The target is an ImmA/IrrE family metallo-endopeptidase from Gammaproteobacteria, and the design is an 80-residue minibinder.

Target sequence: MADSVVTCAQLPAHALPALLQRWGMTLEWVANALAIPGSYWGDEEAGLIANRLYVRADTPVHSALHETAHWICMDDARRAALHTDADGDDREENAVCYLQVLLADTLDGYGRSQILEDMDLWGYTFIAGSARAWFEHDSRDEQHWLKQHALIDAADQLTGQLRH

Starting binder: GVKEELEAILSFKIISPHRIGRILAKILERKLKEGKITEEEKEEKHEKIKEAYKKYRKMSGYNDYEIIRLMLEEAYEILQ

Predicted starting complex, target first:
């Protein structure tokens, strides 16, 4: 039964490159059946090496945005490293999930409602019971972390800044 | 140990597939660096864990926490 998540090939061709360019990243398409560089599962999930995001046609958009959110949330030292280590503490990891939802609103052909549905379909699990319940009613800690690092403003809008 | 590391995942506020994958990859890399598994064994175990994840993701009739618990129990056995 499961409806499938939206994949990168289903977006308008300009959407992901334009978003990534705004955040100082570049997009690299990987041919079908080839392993995605920087992907932990080695399947269709997006990979991140330095500022390059690697995707295939079958890569879920939520996965691409998750890696984009990691790039934004890294401090300057981790971003500058020869190998971009996206690993962060619990609060950063949770804030990345909040940020990927905001990024979805800035991506042509996608959106907040779609990523919340896709996160549930893909198996993100929330104490609140669903991605939407978490985002609407249980995400104050994530908002606070993002505000502390000037990544969203007092109105919960993206500032356009990278964490330093 | 490994068992406690995996059990801690169930206590996360947000359990994302990405985060699970990173934790499992780090455990495999640690075993490789400690000489407990070879590169070939690391890749074999990684593939088995990916298949377990795909299997459990397709299950219906389980709540998300029960699905994750079952997947992590299988991952633990593969990691032994």

The target's site centres on helical H66, E67 and H70, along with acidic D90 and E93. Around them lie a loop bearing Y40 and W41, a patch formed by N94, C97, F126 and W134, and the stretch from D120 to I127. All structures and binding outcomes here are computational estimates, and none has been measured. Edits are always in the binder, and each mutant is built on and compared with the incumbent, the best design so far.

## Mutant 1: R22Q+Y53V

R22, in binder helix 2, forms a salt bridge with target E67 and a hydrogen bond with H70. Y53, in helix 3, rests on target W41 and hydrogen-bonds to the W122 backbone. R22Q+Y53V is predicted to yield a binder equivalent to the incumbent. Q22 bonds to target E93 instead, V53 keeps only the W41 contact, and binder H18 picks up target H70, which may offset the losses.

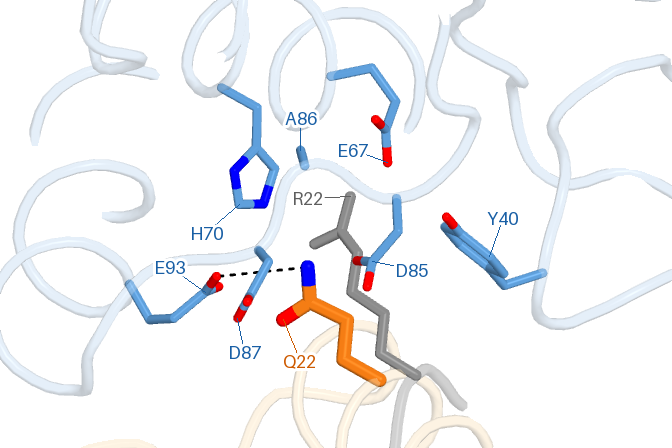
R22Q near target E67, H70 and E93, with the old side chain gray, the new one orange and target residues blue. These views use one predicted model apiece and draw its polar contacts as dashes; a bond that most other predictions lack is treated as absent in the text.

## Mutant 2: R22Y+H46E

R22 changes again, now with helix 3's H46, which hydrogen-bonds to the backbone of target Y40. The pair is expected to leave the complex about as strong. Y22 lies against target Y40 and D87, while E46 finds no lasting partner. Aromatic packing may stand in for the lost polar bonds.

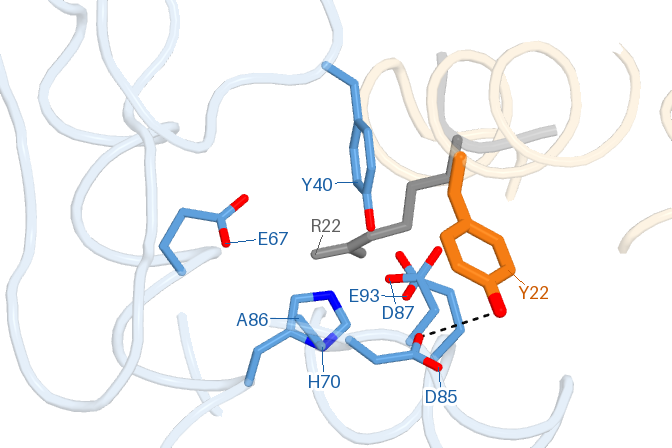
R22Y with target Y40, E67, H70 and D87.

## Mutant 3: R22L+D64E

Leucine removes R22's means of bonding to target E67 and H70, and glutamate lengthens D64, a loop residue resting on target T125. The variant is modelled to perform on par with the incumbent. L22 settles against target Y40 and D87, and E64 only grazes T125. With three unlike replacements tolerated, the arginine's salt bridge looks dispensable.

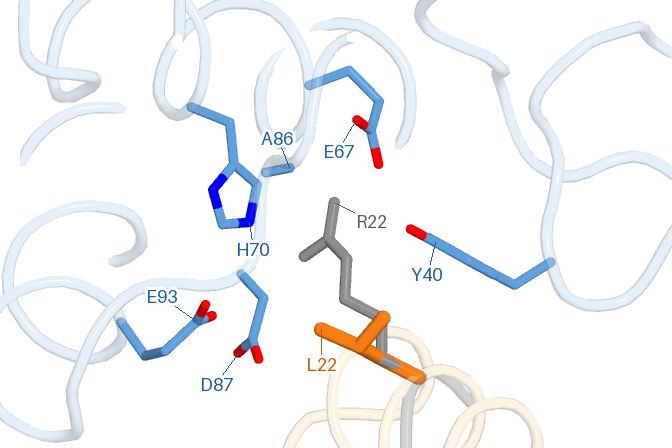
R22L with target Y40, E67, H70 and D87.

## Mutant 4: I20V+D64E

I20, in helix 2, just brushes target W41, and D64 leans on T125. I20V+D64E is predicted to preserve affinity. V20 is equally marginal, and E64 skims target Y124 and T125, so these conservative edits probably have little to disturb.

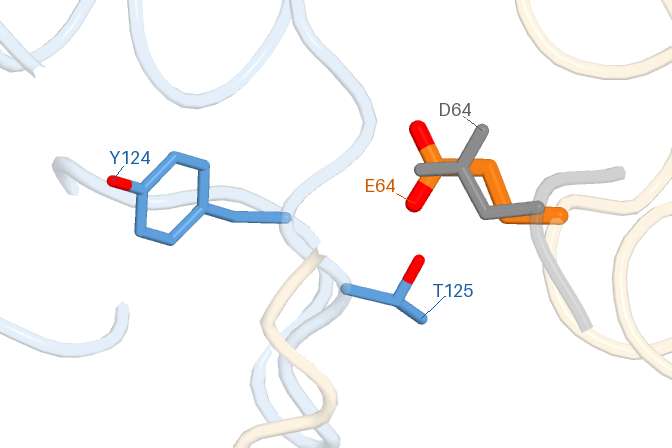
D64E beside target Y124 and T125.

## Mutant 5: R19Q

R19, in helix 2, lies against target D90 and E93 and forms a salt bridge with D90. For R19Q, the computed interface binds no differently. Q19 keeps only E93, while binder H18 adds contacts with target Y40 and H70. A positive charge seems optional here despite the acidic surroundings.

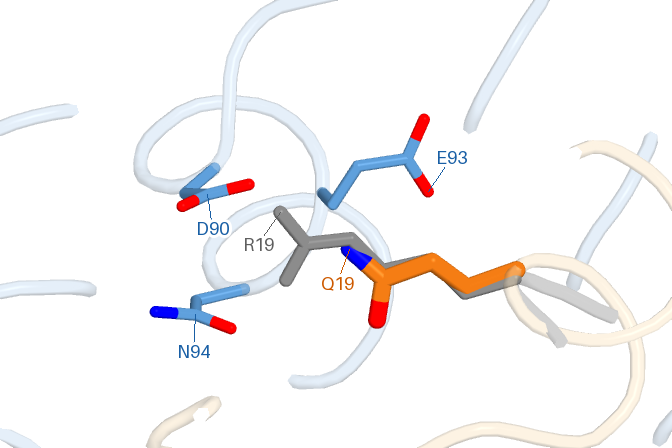
R19Q with target D90, E93 and N94.

## Mutant 6: I14K+I15K

Both isoleucines sit in the loop before helix 2. I14 nestles among target N94, C97, F126 and W134, and I15 pairs backbone to backbone with T125. I14K+I15K is predicted to yield a far looser binder. No reliable bound arrangement emerges, so there are no new contacts to read. Burying a charge in I14's largely nonpolar pocket is a likely cause, though I15K may share the blame.

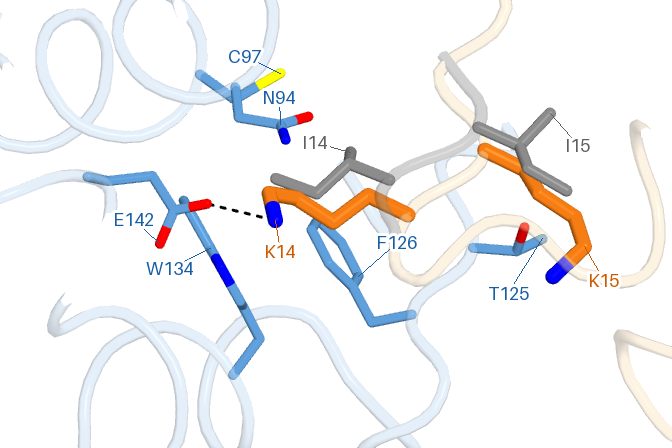
I14K+I15K with target N94, C97, T125, F126 and W134.

## Mutant 7: G61R+Y65K

Loop residue G61 has no stable partner. Y65, in helix 4, lies on target T125 and hydrogen-bonds to the I127 backbone. G61R+Y65K is expected to leave the strength of the complex unchanged. K65 hardly reaches T125, but R61 now meets target L121, so a gain may be masking a loss.

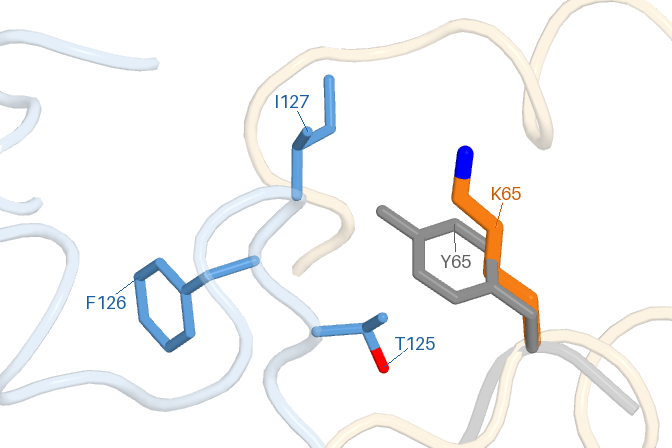
Y65K beside target T125, F126 and I127.

## Mutant 8: I14V+H18S

I14 occupies the pocket by target F126 and W134. H18, in helix 2, touches target H66 and hydrogen-bonds to E67. In the prediction, I14V+H18S performs level with the incumbent. V14 retains all of isoleucine's partners, and S18 hydrogen-bonds to target H66. The pocket apparently accepts a smaller side chain that remains branched and nonpolar.

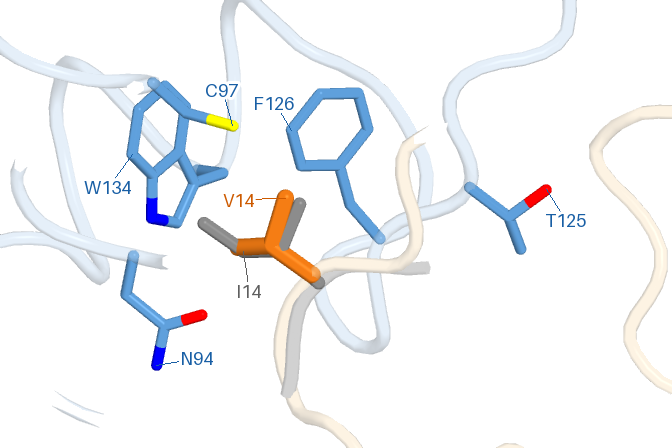
I14V with target N94, C97, F126 and W134.

## Mutant 9: R19K+Y65E

R19 pairs with target D90, and Y65 engages T125 and I127. R19K+Y65E is predicted to reduce affinity, so the starting design remains the incumbent. K19 keeps the salt bridge and the E93 contact, whereas E65 loses its hold on the target. Since even glutamine is tolerated at 19, Y65E is the likelier cause, here without an R61 to compensate.

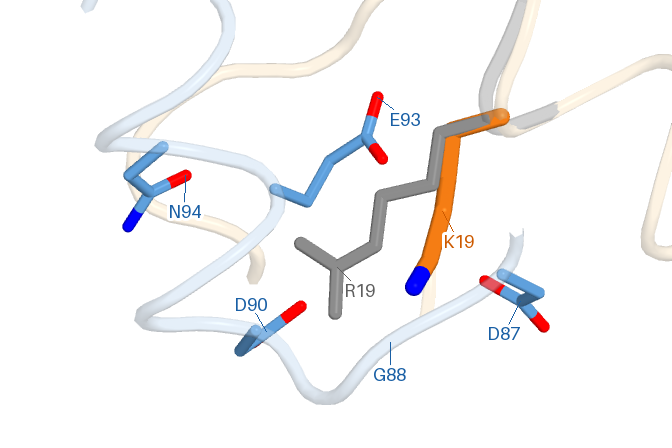
R19K with target D90, E93 and N94.

## Mutant 10: K31M

K31 lies in helix 2 and makes no persistent contact with the target. The modelled K31M interface binds much as before. Methionine makes none either, as fits a position outside the interface.

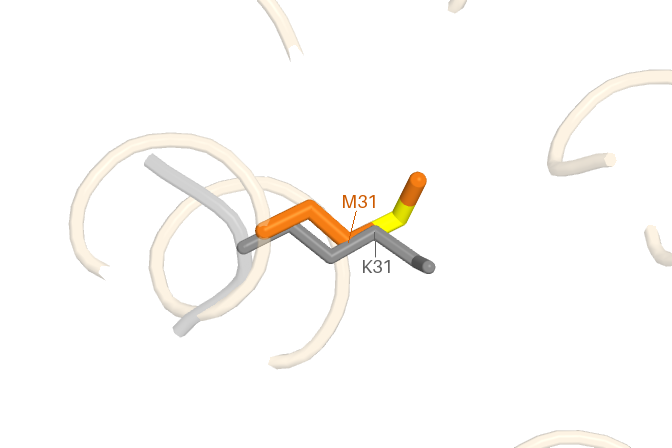
K31M, with no target residue close enough to be drawn.

## Mutant 11: H18E

H18 sits against target H66 and E67, hydrogen-bonding to the latter. H18E is predicted to yield a tighter binder, and it becomes the incumbent. E18 hydrogen-bonds to target H66 and presses against it and Y40. A carboxylate may suit that histidine, but the contacts do not fully explain the gain: serine also bonds to H66, E18 approaches the like charges of target E67 and E93, and binder K13 loses its salt bridge to target D141.

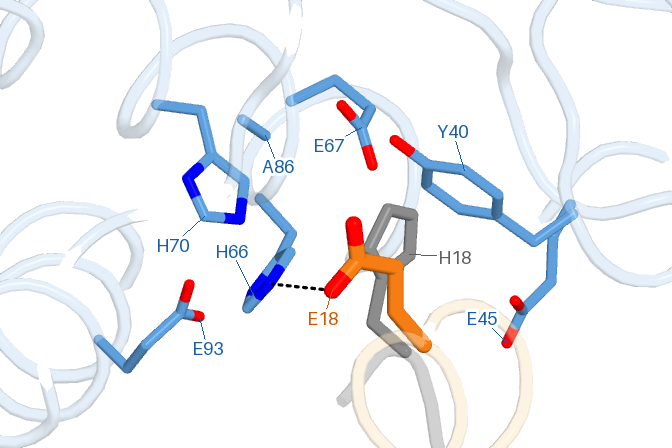
H18E with target Y40, H66, E67, H70 and E93.

## Mutant 12: K13D+E18V

Loop residue K13 forms a salt bridge with target E142 and hydrogen-bonds to the D138 backbone, while E18 bonds to H66. K13D+E18V is expected to weaken the complex, and H18E stays the incumbent. D13 only skirts target N94 and T125 to I127, and V18 touches H66 without a hydrogen bond. Either edit could be responsible, as one offers an acid to an acidic patch and the other removes the favored glutamate.

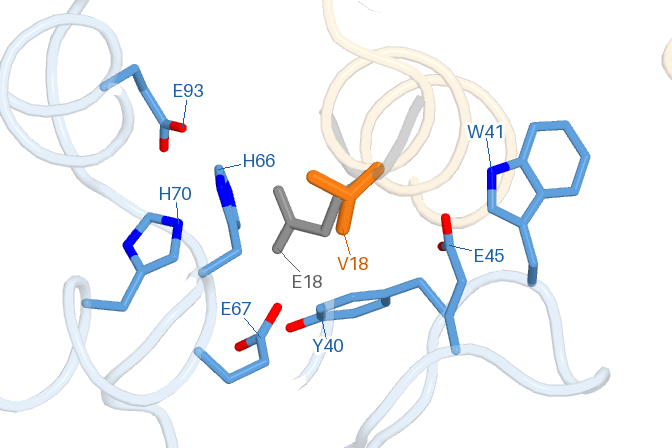
E18V with target Y40, H66, E67 and H70.

## Mutant 13: I14N+Y65Q

I14 fills its pocket on the target, and Y65 contacts target T125 and I127. This variant is predicted to perform worse than the incumbent. N14 stays by target N94, F126 and W134 but loses C97, and Q65 has no consistent partner. A polar amide probably suits the pocket poorly, although losing the tyrosine could also account for the drop.

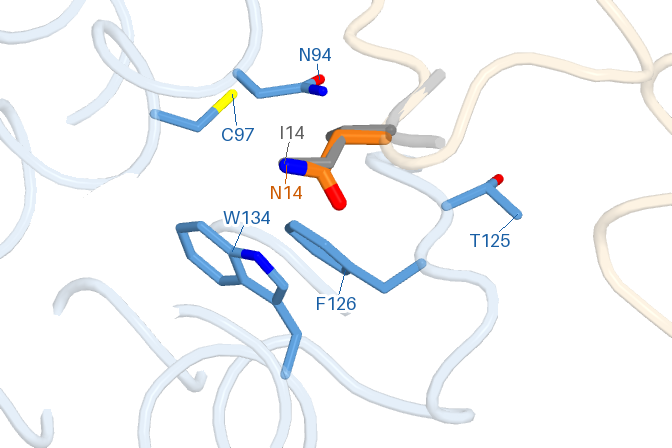
I14N with target N94, C97, F126 and W134.

## Mutant 14: S60I+Y62K

S60 and Y62 lie in the loop between helices 3 and 4, and neither holds a stable contact with the target. S60I+Y62K is predicted to enhance affinity, and both edits join H18E in the incumbent. I60 packs against target G123, and K62 against D120. Binder K13 also regains target D141, and E18 adds a hydrogen bond to H70. The likely benefit is a wider interface, with isoleucine covering an exposed glycine and lysine beside an acid, but the two contributions cannot be separated.

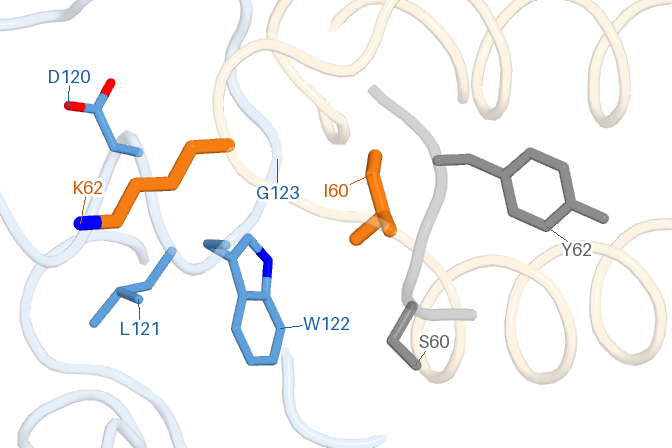
S60I+Y62K with target D120 to G123, the old binder laid onto the new pose.

## Mutant 15: K50V

K50, in helix 3, lies on target W41, having lost its original salt bridge to D43 in the current incumbent. For K50V, the predicted interface binds no differently, and the edit is not kept. V50 still meets W41, suggesting that nonpolar contact is enough here.

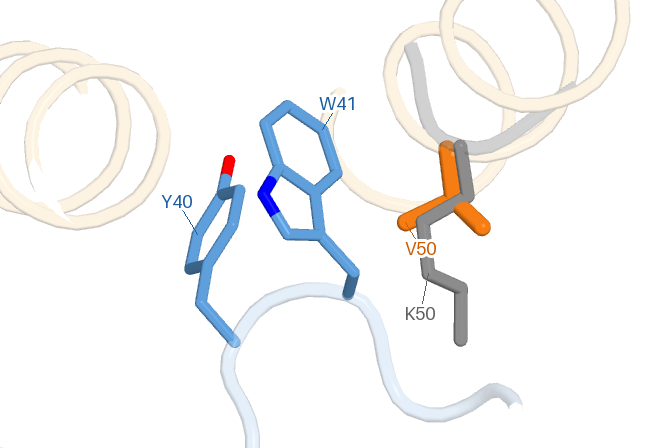
K50V beside target Y40 and W41.

## Mutant 16: Y53W

Y53 now rests on target W41 and E45 and hydrogen-bonds to E45. Y53W is computed to yield a binder equivalent to the incumbent, which stays. W53 keeps only W41. Valine, tyrosine and tryptophan all make that contact, so neither extra bulk nor the hydroxyl appears important.

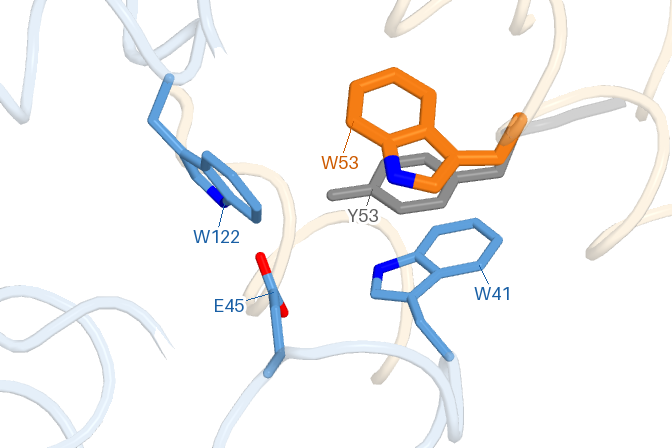
Y53W with target W41, E45 and W122.

## What the target wants

The best design carries H18E+S60I+Y62K and is predicted, with a confidently modelled interface, to bind better than the start.

Final binder: GVKEELEAILSFKIISPERIGRILAKILERKLKEGKITEEEKEEKHEKIKEAYKKYRKMIGKNDYEIIRLMLEEAYEILQ

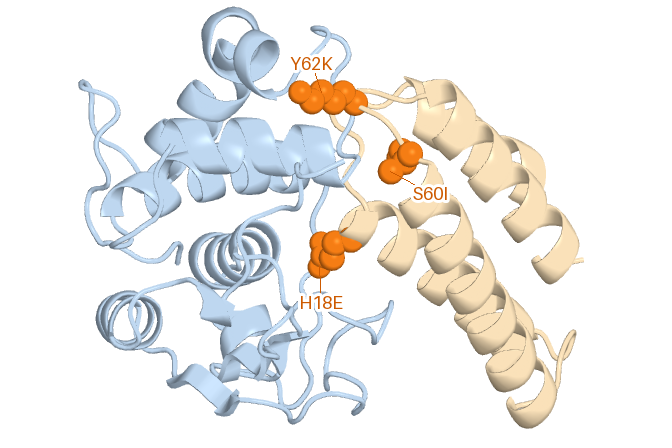
The final complex, target in pale blue and binder in pale orange, with side chains that differ from the start as orange spheres.

The predictions favor a branched, nonpolar residue at binder position 14, in the pocket formed by target N94, C97, F126 and W134. Beside it, K13 faces target D141 and E142, and the backbones of residues 13 and 15 pair with target I127 and T125. At 18 they favor glutamate against target H66 and H70, despite the nearby acids, and this is the only gain traced to a single edit. They also favor I60 and K62 together against target G123 and D120, with Y65 retained against T125 to I127.

Binder positions 50 and 53 appear to need only packing against target W41, while 19 and 22 tolerate losing their positive charge. The changes to avoid are lysines at 14 and 15, asparagine at 14, aspartate at 13, valine at 18, and glutamate or glutamine at 65. Each lowers predicted binding as part of a pair, so its individual cost remains an inference.